# Substitutions in an antibody Fv designed against arsenate reductase

The target is arsenate reductase (glutaredoxin) from Bacteriovoracales.

Target sequence: MKKAILIHNPRCSKSRGAKEILEEQGIEFDTIDYLKDGLKEKLLSHLPSLLGLTYKEMVREKEDVYKELGLSNKNPSDKEWIQILMKHPILIERPIFIYGERAVVARPSELVTSIL

Starting Fv, numbered sequentially along each chain: VH: EVQLQESGPSLVKPSQTLSLTCSVTGDSMRSNILSWIRKFPGNKLEYMGYIAYNGFTYYHPSLKSRISITRDTSKNQYYLQLNSVTTEDTATYYCARNQVRYWGQGTSVTVSS VL: DIVLTQSPATLSVTPGDSVSLSCRASQSIDDDLHWYQQKSHESPRLLIKYADVLESGIPSRFSGSGSGTDFTLSINSVETEDFGMYFCQQDERFPLTFGGGTKLEIK

Structure prediction before any mutation:
């Protein structure tokens, strides 16, 4: 069975658009409201390889906490990034769609189709 | 670090097929999306399309009948074909990774008799 | 297609001047607007992402602002290396589109 997960912010137009596209395509998927529920350490440890991105490439630099932690001047290890993102999920770029062994940051929303 | 280099003929005759190669070096396993973009004389940029890691393609609607984007994962190379070219296809052609964030060097193509 | 209109087409300035470049979208694109610089004989280089986030390695004299349909790239105290073309680009939806560009040239 292919696991399908949308890491979702309902206040984000790209995230809502991605959800709509997946529903129109008839894809069954779980939704994680990551700002409410957070992301588990195991998932965060796999996200860079699933996305083909570094942790720095999958985070939102315009968030206040990014500046407060001085992240532009640091090079956190993967272990440090996981702890940062568990504590501060607002830093995670959204939406993220995971389908089997692949994931994509769906910006624009249509990119969810690139990994089906 | 990832590097992109376009290559191919600099001159193509009208009605022929333009064929270009994008060679990717470095950590290419991180790239999910490779795009082709062209810059016309007069500095107008046009997004042509992409190929995803799984082989899925997107093409700009105006090019859909003439364009093909393919890849050879064993060579870390991506290919652009544009059929039935006219002088209006004269441009500098770029490949880019992470959608359109990081661009290659570009290759100039003139379509002329 | 979302049309991005850049103005002015050309800015002639003296090094040390401060300038602003405009990009207007035909419909709202939230903050999904990015700025690139292209100098002569070079490939485009990302300057600003998501309207106002400076890309790593870009001098702090560059800044961006705006959301929705109206966006601005500002250069505080233009340096000789800043002359070239500037493009805005949106990724709100496919096809991805670029503005027509602003040429920043020496007066």
């Amino acid at each position: 069975m292919k696991k399908a997960i949308l890491i979702h912010n309902p206040r984000c137009s790209k995230s809502r658009g991605a959800k709509e596209i997946l529903e129109e395509q008839g894809i069954e998927f779980d939704t994680i409201d990551y700002l409410k529920d957070g992301l588990k350490e195991k998932l965060l440890s796999h996200l860079p390889s699933l996305l083909g991105l570094t942790y720095k490439e999958m985070v939102r630099e315009k968030e206040d906490v990014y500046k407060e932690l001085g992240l532009s001047n640091k090079n956190p290890s993967d272990k440090e990034w996981i702890q940062i993102l568990m504590k501060h999920p607002i830093l995670i770029e959204r939406p993220i769609f995971i389908y089997g062994e692949r994931a994509v940051v769906a910006r624009p929303s249509e990119l969810v189709t690139s990994i089906l | 670090e990832v590097q992109l280099q376009e290559s191919g003929p600099s001159l193509v005759k009208p009605s022929q097929t333009l064929s270009l190669t994008c060679s990717v070096t470095g950590d290419s396993m991180r790239s999910n999306i490779l795009s082709w973009i062209r810059k016309f004389p007069g500095n107008k940029l046009e997004y042509m399309g992409y190929i995803a890691y799984n082989g899925f393609t997107y093409y700009h609607p105006s090019l859909k009948s003439r364009i093909s984007i393919t890849r050879d994962t064993s060579k870390n190379q991506y290919y652009l074909q544009l059929n039935s070219v006219t002088t209006e296809d004269t441009a500098t052609y770029y490949c880019a990774r992470n959608q359109v964030r990081y661009w290659g060097q570009g290759t100039s193509v003139t379509v002329s008799s | 297609d979302i049309v991005l209109t850049q103005s002015p087409a050309t800015l002639s300035v003296t090094p040390g001047d401060s300038v602003s470049l405009s990009c207007r979208a035909s419909q709202s694109i939230d903050d999904d607007l990015h700025w690139y610089q292209q100098k002569s004989h070079e490939s485009p280089r990302l300057l600003i992402k998501y309207a106002d986030v400076l890309e790593s390695g870009i001098p702090s004299r560059f800044s961006g602002s705006g959301s929705g349909t109206d966006f601005t790239l500002s250069i505080n105290s233009v340096e000789t290396e800043d002359f070239g073309m500037y493009f805005c680009q949106q990724d709100e939806r496919f096809p991805l589109t670029f503005g027509g560009g602003t040429k920043l040239e020496i007066k």

All structures and binding changes described here are computed predictions, not measurements.

1. Heavy-chain N54S/Q99D leaves predicted affinity about the same. Ser54 keeps the hydrogen bond that Asn54 makes to the backbone of target Ser114. Asp99 gives up Gln99's hydrogen bond to the backbone of target Arg107, and heavy-chain Tyr50 loses its packing against target Ser114. The starting design remains the current lead.

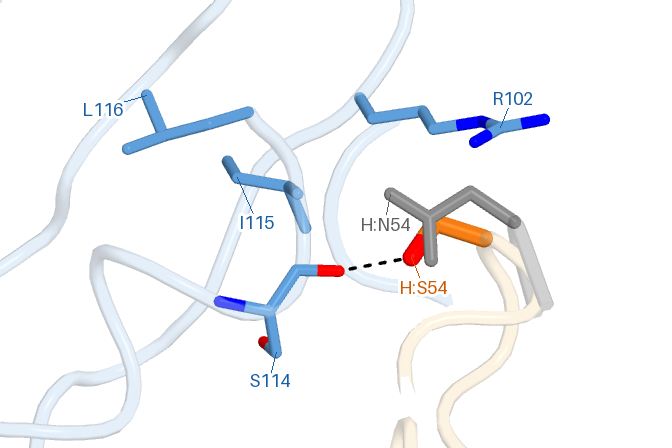
Heavy-chain N54S, with the old side chain in gray, the new one in orange, and target Arg102, Ser114, Ile115 and Leu116 in blue. Throughout, dashed lines are the polar contacts of just the one model drawn; the text counts only contacts that most of the models share.

2. Light-chain D31N/L96V brings a large predicted loss, and the variant cannot be placed reliably on the target. In the current lead, Asp31 forms a salt bridge with target Lys62, while Leu96 has no steady target contact. Removing the charge is a plausible cause, but the two substitutions are not tested separately.

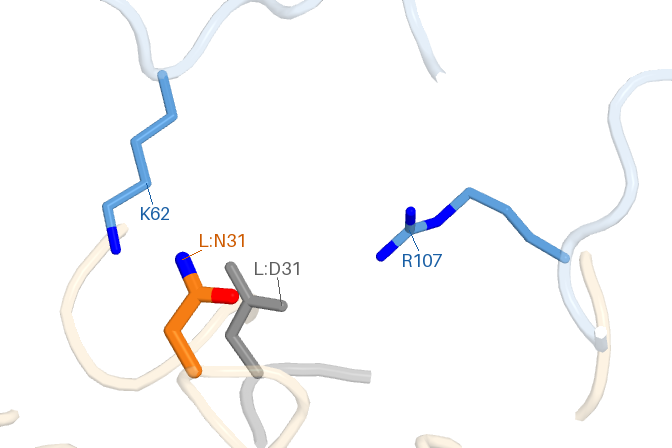
Light-chain D31N with target Lys62 and Arg107.

3. Light-chain F94N ranks lower than the current lead. Phe94, in CDR-L3, lies against target Pro108, Glu110 and Leu111, whereas Asn94 only grazes the first two. A small polar amide is probably a poor replacement for a ring that covers nonpolar proline and leucine surfaces.

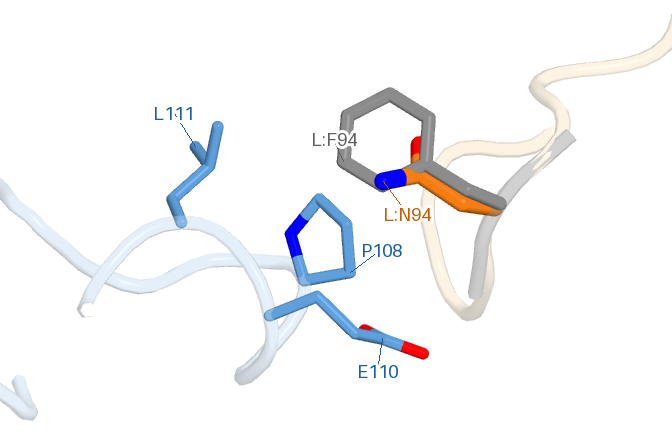
Light-chain F94N with target Pro108, Glu110 and Leu111.

4. Light-chain R93F scores far below the current lead and yields no dependable model of the complex. Arg93 makes only slight contact with target Pro108 and Glu110, so direct contacts do not explain a loss this large. The arginine may offer longer-range attraction to the glutamate or help shape CDR-L3.

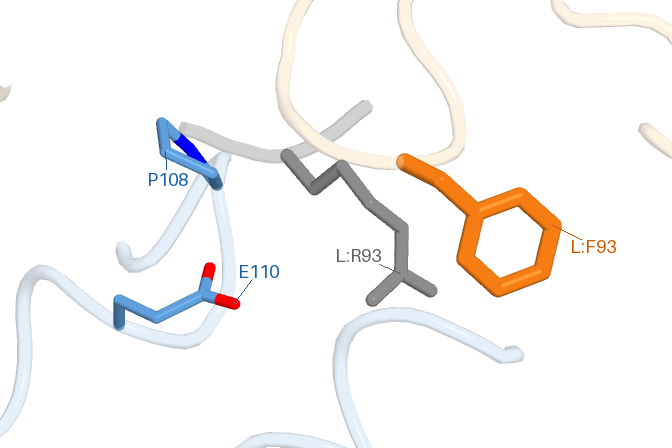
Light-chain R93F with target Pro108 and Glu110.

5. With heavy-chain N98W and light-chain F94R together, predicted affinity is far lower, and the binding orientation becomes uncertain. A bulky indole replaces Asn98, which just reaches target Leu53, and a charged side chain replaces the ring covering target Pro108, Glu110 and Leu111. Round 3 makes the removal of Phe94 suspect, although the tryptophan may also contribute.

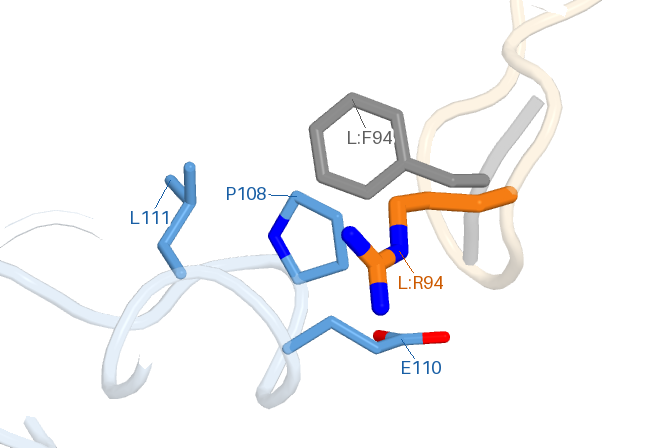
Light-chain F94R, laid onto the earlier design's pose, with target Pro108, Glu110 and Leu111.

6. Heavy-chain Q99D alone ranks about level with the current lead. The hydrogen bond to the backbone of target Arg107 again disappears, and Asp99 only brushes target Arg107 and Leu111. Heavy-chain Tyr50 and Phe56 lose their packing on target Ser114, while heavy-chain Tyr53 meets target Ile115 and heavy-chain Arg30 settles against target Arg102 despite their like charges. These shifts may offset one another, and the substitution is not kept.

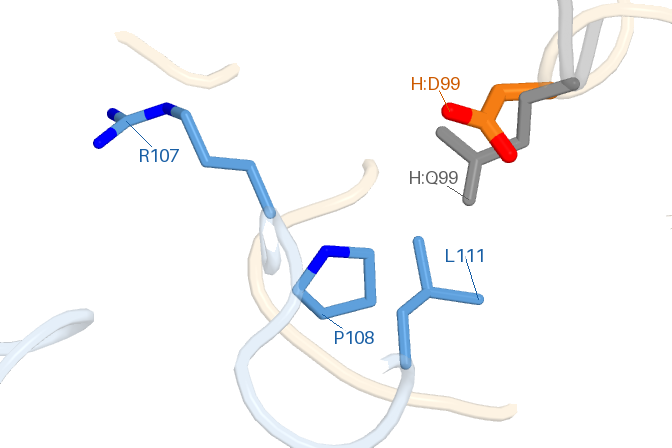
Heavy-chain Q99D with target Arg107, Pro108 and Leu111.

7. Pairing heavy-chain R30K with light-chain L54D makes little predicted difference. Arg30 rests against target Gly52, and Lys30 keeps the charge with a fainter contact. Light-chain position 54 hardly reaches target Glu61 as either leucine or aspartate. Both positions appear peripheral in this design, and neither substitution is carried forward.

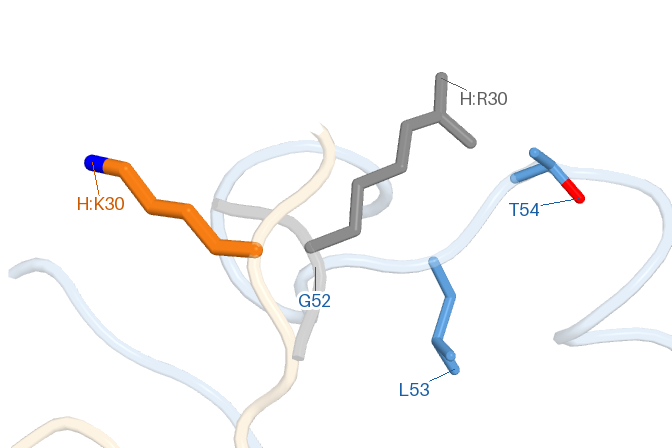
Heavy-chain R30K with target Gly52, Leu53 and Thr54.

8. Heavy-chain N98F gives a predicted gain. Where Asn98 in CDR-H3 scarcely meets target Leu53, Phe98 packs against it, probably burying nonpolar surface that the short amide cannot cover. The position therefore accepts an aromatic ring, which round 5 could not show because tryptophan arrives there with a second substitution. This variant becomes the current lead.

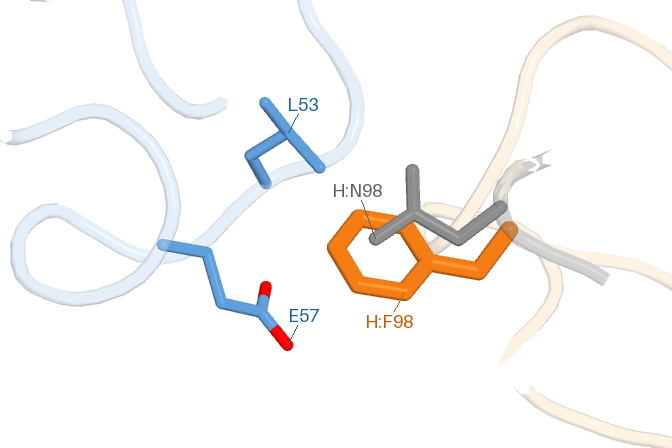
Heavy-chain N98F with target Leu53 and Glu57.

9. Predicted affinity is lower with light-chain R93I. Like arginine, isoleucine only skims target Pro108 and Glu110, and light-chain Glu92 even gains packing against target Lys14, so the contacts leave the loss unexplained. Together with round 4, the result suggests that hydrophobic side chains cannot supply what Arg93 provides.

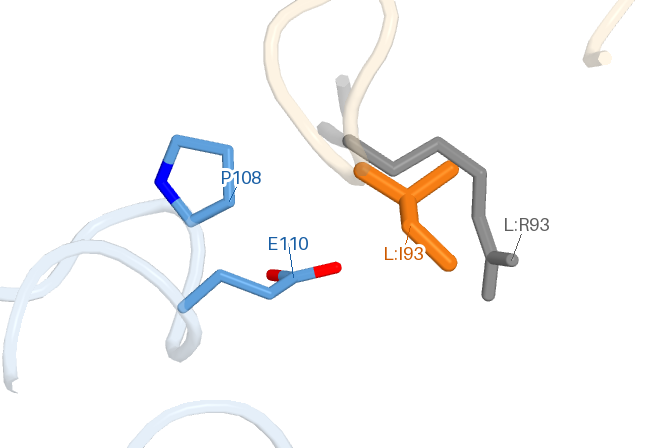
Light-chain R93I with target Pro108 and Glu110.

10. Light-chain D30N scores about the same as the current lead. In the model of that lead, Asp30 lies only loosely against target Ser13 and Lys14, and Asn30 retains slight contact with the serine. This charge seems dispensable, but removing it offers no advantage, so Asp30 stays.

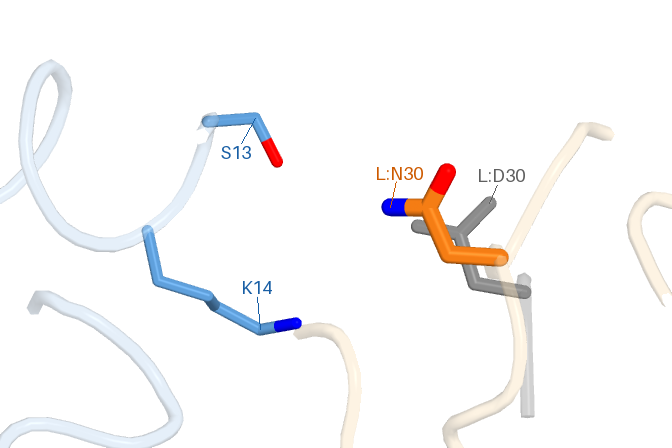
Light-chain D30N with target Ser13 and Lys14.

11. A large predicted loss follows light-chain V53H. Histidine packs against target Glu61 and Lys62 as valine does, but other contacts change. Light-chain Tyr50 loses its backbone hydrogen bond to target Lys62, light-chain Glu55 comes near the like-charged target Glu61, and light-chain Phe94 loses its packing on target Glu110. The larger ring may fit here only by shifting the Fv on the target.

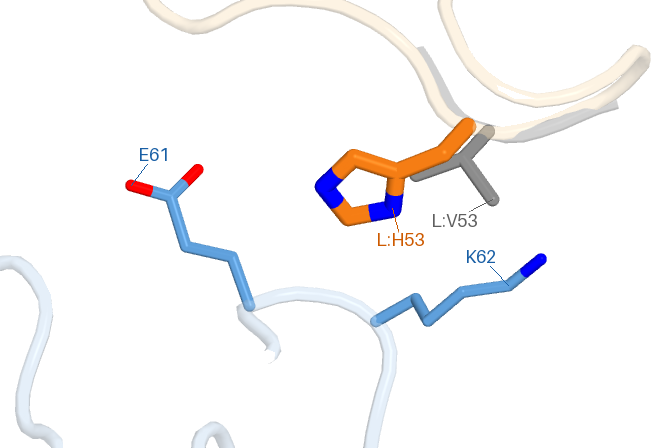
Light-chain V53H, with the old binder laid onto the new pose, beside target Glu61 and Lys62.

12. Light-chain D52F ranks lower. The salt bridge from Asp52 to target Lys62 gives way to simple packing, and light-chain Tyr50 again loses its backbone hydrogen bond to that lysine. A new hydrogen bond between heavy-chain Asn32 and target Arg102 apparently does not compensate. The lysine seems better served by a carboxylate than by a nonpolar ring.

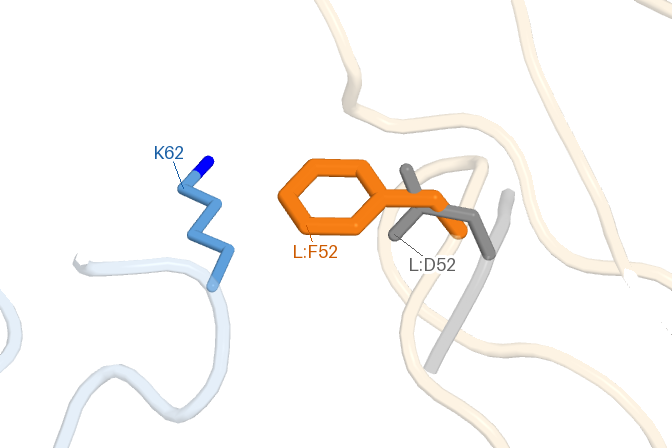
Light-chain D52F with target Lys62.

13. Heavy-chain N54S, now on its own, scores above the current lead. In that lead, Asn54 hydrogen-bonds to the backbone of target Ser114 and Leu116 and packs against target Ile115. Ser54 keeps only the bond to Ser114, but heavy-chain Asn32 gains a hydrogen bond to the same target residue, so the smaller side chain may let the neighboring loop settle better. The contrast with round 1 could reflect the absence of Asp99 or the presence of Phe98 in the heavy chain. The current lead now carries heavy-chain N54S/N98F.

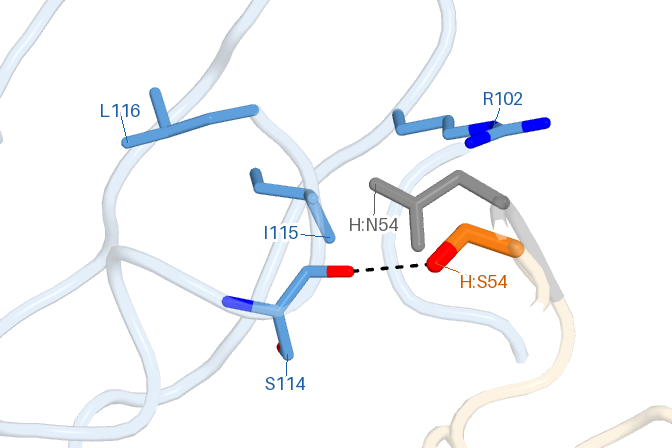
Heavy-chain N54S with target Arg102, Ser114, Ile115 and Leu116.

14. Heavy-chain N32R produces a predicted loss. Asn32 packs against target Val104 and hydrogen-bonds to target Ser114, and arginine trades both for a salt bridge with target Glu57. An ion pair at the end of a long, flexible side chain is apparently worth less here than the close fit of the short amide.

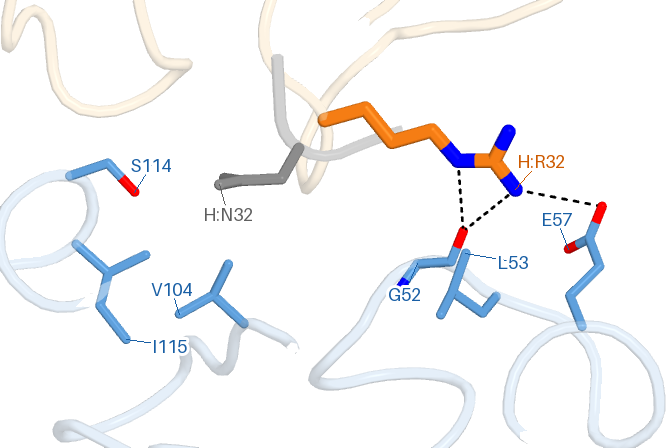
Heavy-chain N32R with target Gly52, Leu53, Glu57, Val104, Ser114 and Ile115.

15. Heavy-chain A52L with light-chain F94Y ranks far lower. Leu52 still contacts target Ser114. Tyr94 stays on target Pro108 and Leu111 but loses both the packing and the backbone hydrogen bond with target Glu110. In the heavy chain, Arg30 loses a salt bridge with target Glu57, Asn32 its bond to target Ser114, and Tyr53 its packing on target Arg102. Added bulk at either site could cause this broad disturbance.

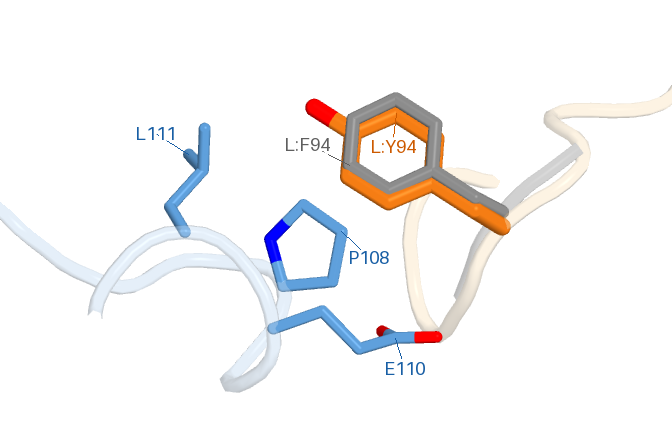
Light-chain F94Y with target Pro108, Glu110 and Leu111.

16. With heavy-chain S54R and light-chain D91E, predicted affinity is higher. Glu91, one methylene longer than aspartate, packs against target Arg107 and Pro108, which Asp91 hardly reaches. Arg54 gives up the hydrogen bond to the backbone of target Ser114 and lies against target Arg102, while heavy-chain Phe98 adds packing on target Glu57. Arginines can stack despite their like charges, but this round does not show which substitution supplies the gain. Both are kept.

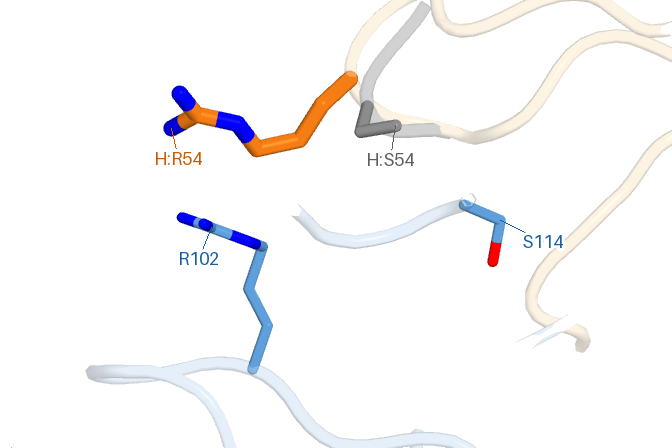
Heavy-chain S54R with target Arg102 and Ser114.

The best design overall is that of round 16, which differs from the start by heavy-chain N54R/N98F and light-chain D91E. It ranks far higher than the starting Fv, and its interface is predicted with confidence.

Final Fv: VH: EVQLQESGPSLVKPSQTLSLTCSVTGDSMRSNILSWIRKFPGNKLEYMGYIAYRGFTYYHPSLKSRISITRDTSKNQYYLQLNSVTTEDTATYYCARFQVRYWGQGTSVTVSS VL: DIVLTQSPATLSVTPGDSVSLSCRASQSIDDDLHWYQQKSHESPRLLIKYADVLESGIPSRFSGSGSGTDFTLSINSVETEDFGMYFCQQEERFPLTFGGGTKLEIK

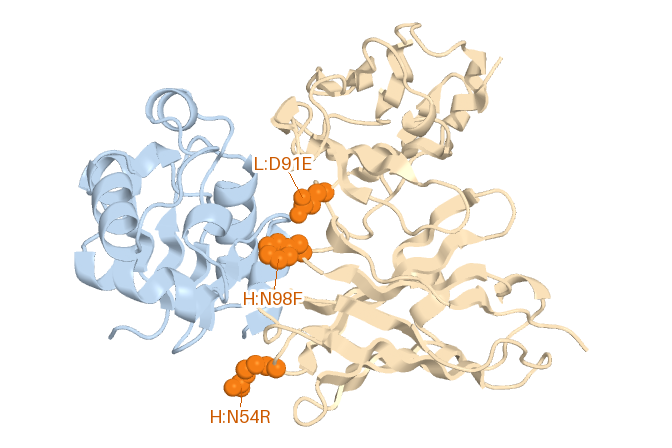
The whole final complex, with the target in pale blue, the binder in pale orange, and side chains that differ from the start as orange spheres.

Against this target, the predictions favor a light chain that complements the charged surface. Its Asp31 and Asp52 pair with target Lys62, its Asp32 with target Lys14 and Arg107, its Glu92 with target Lys14, and its Lys49 with target Glu61. The charge on light-chain Asp30 appears optional. Nonpolar patches favor phenylalanine, at light-chain position 94 over target Pro108 and Leu111 and at heavy-chain position 98 against target Leu53. Near target Val104 and Ser114, the short, polar heavy-chain Asn32 is preferred to arginine. Light-chain Glu91 and heavy-chain Arg54, which reach target Arg107 and Arg102 respectively, are supported only as a pair.

The predictions argue against removing the acids around target Lys62, making light-chain Arg93 hydrophobic, replacing light-chain Phe94 with a more polar residue, or enlarging light-chain Val53 or heavy-chain Ala52. For light-chain Asp31 and heavy-chain Ala52, that caution rests only on double substitutions. Overall, they favor preserving the established charge pairs and close fits while extending marginal contacts with side chains that suit the target surface opposite.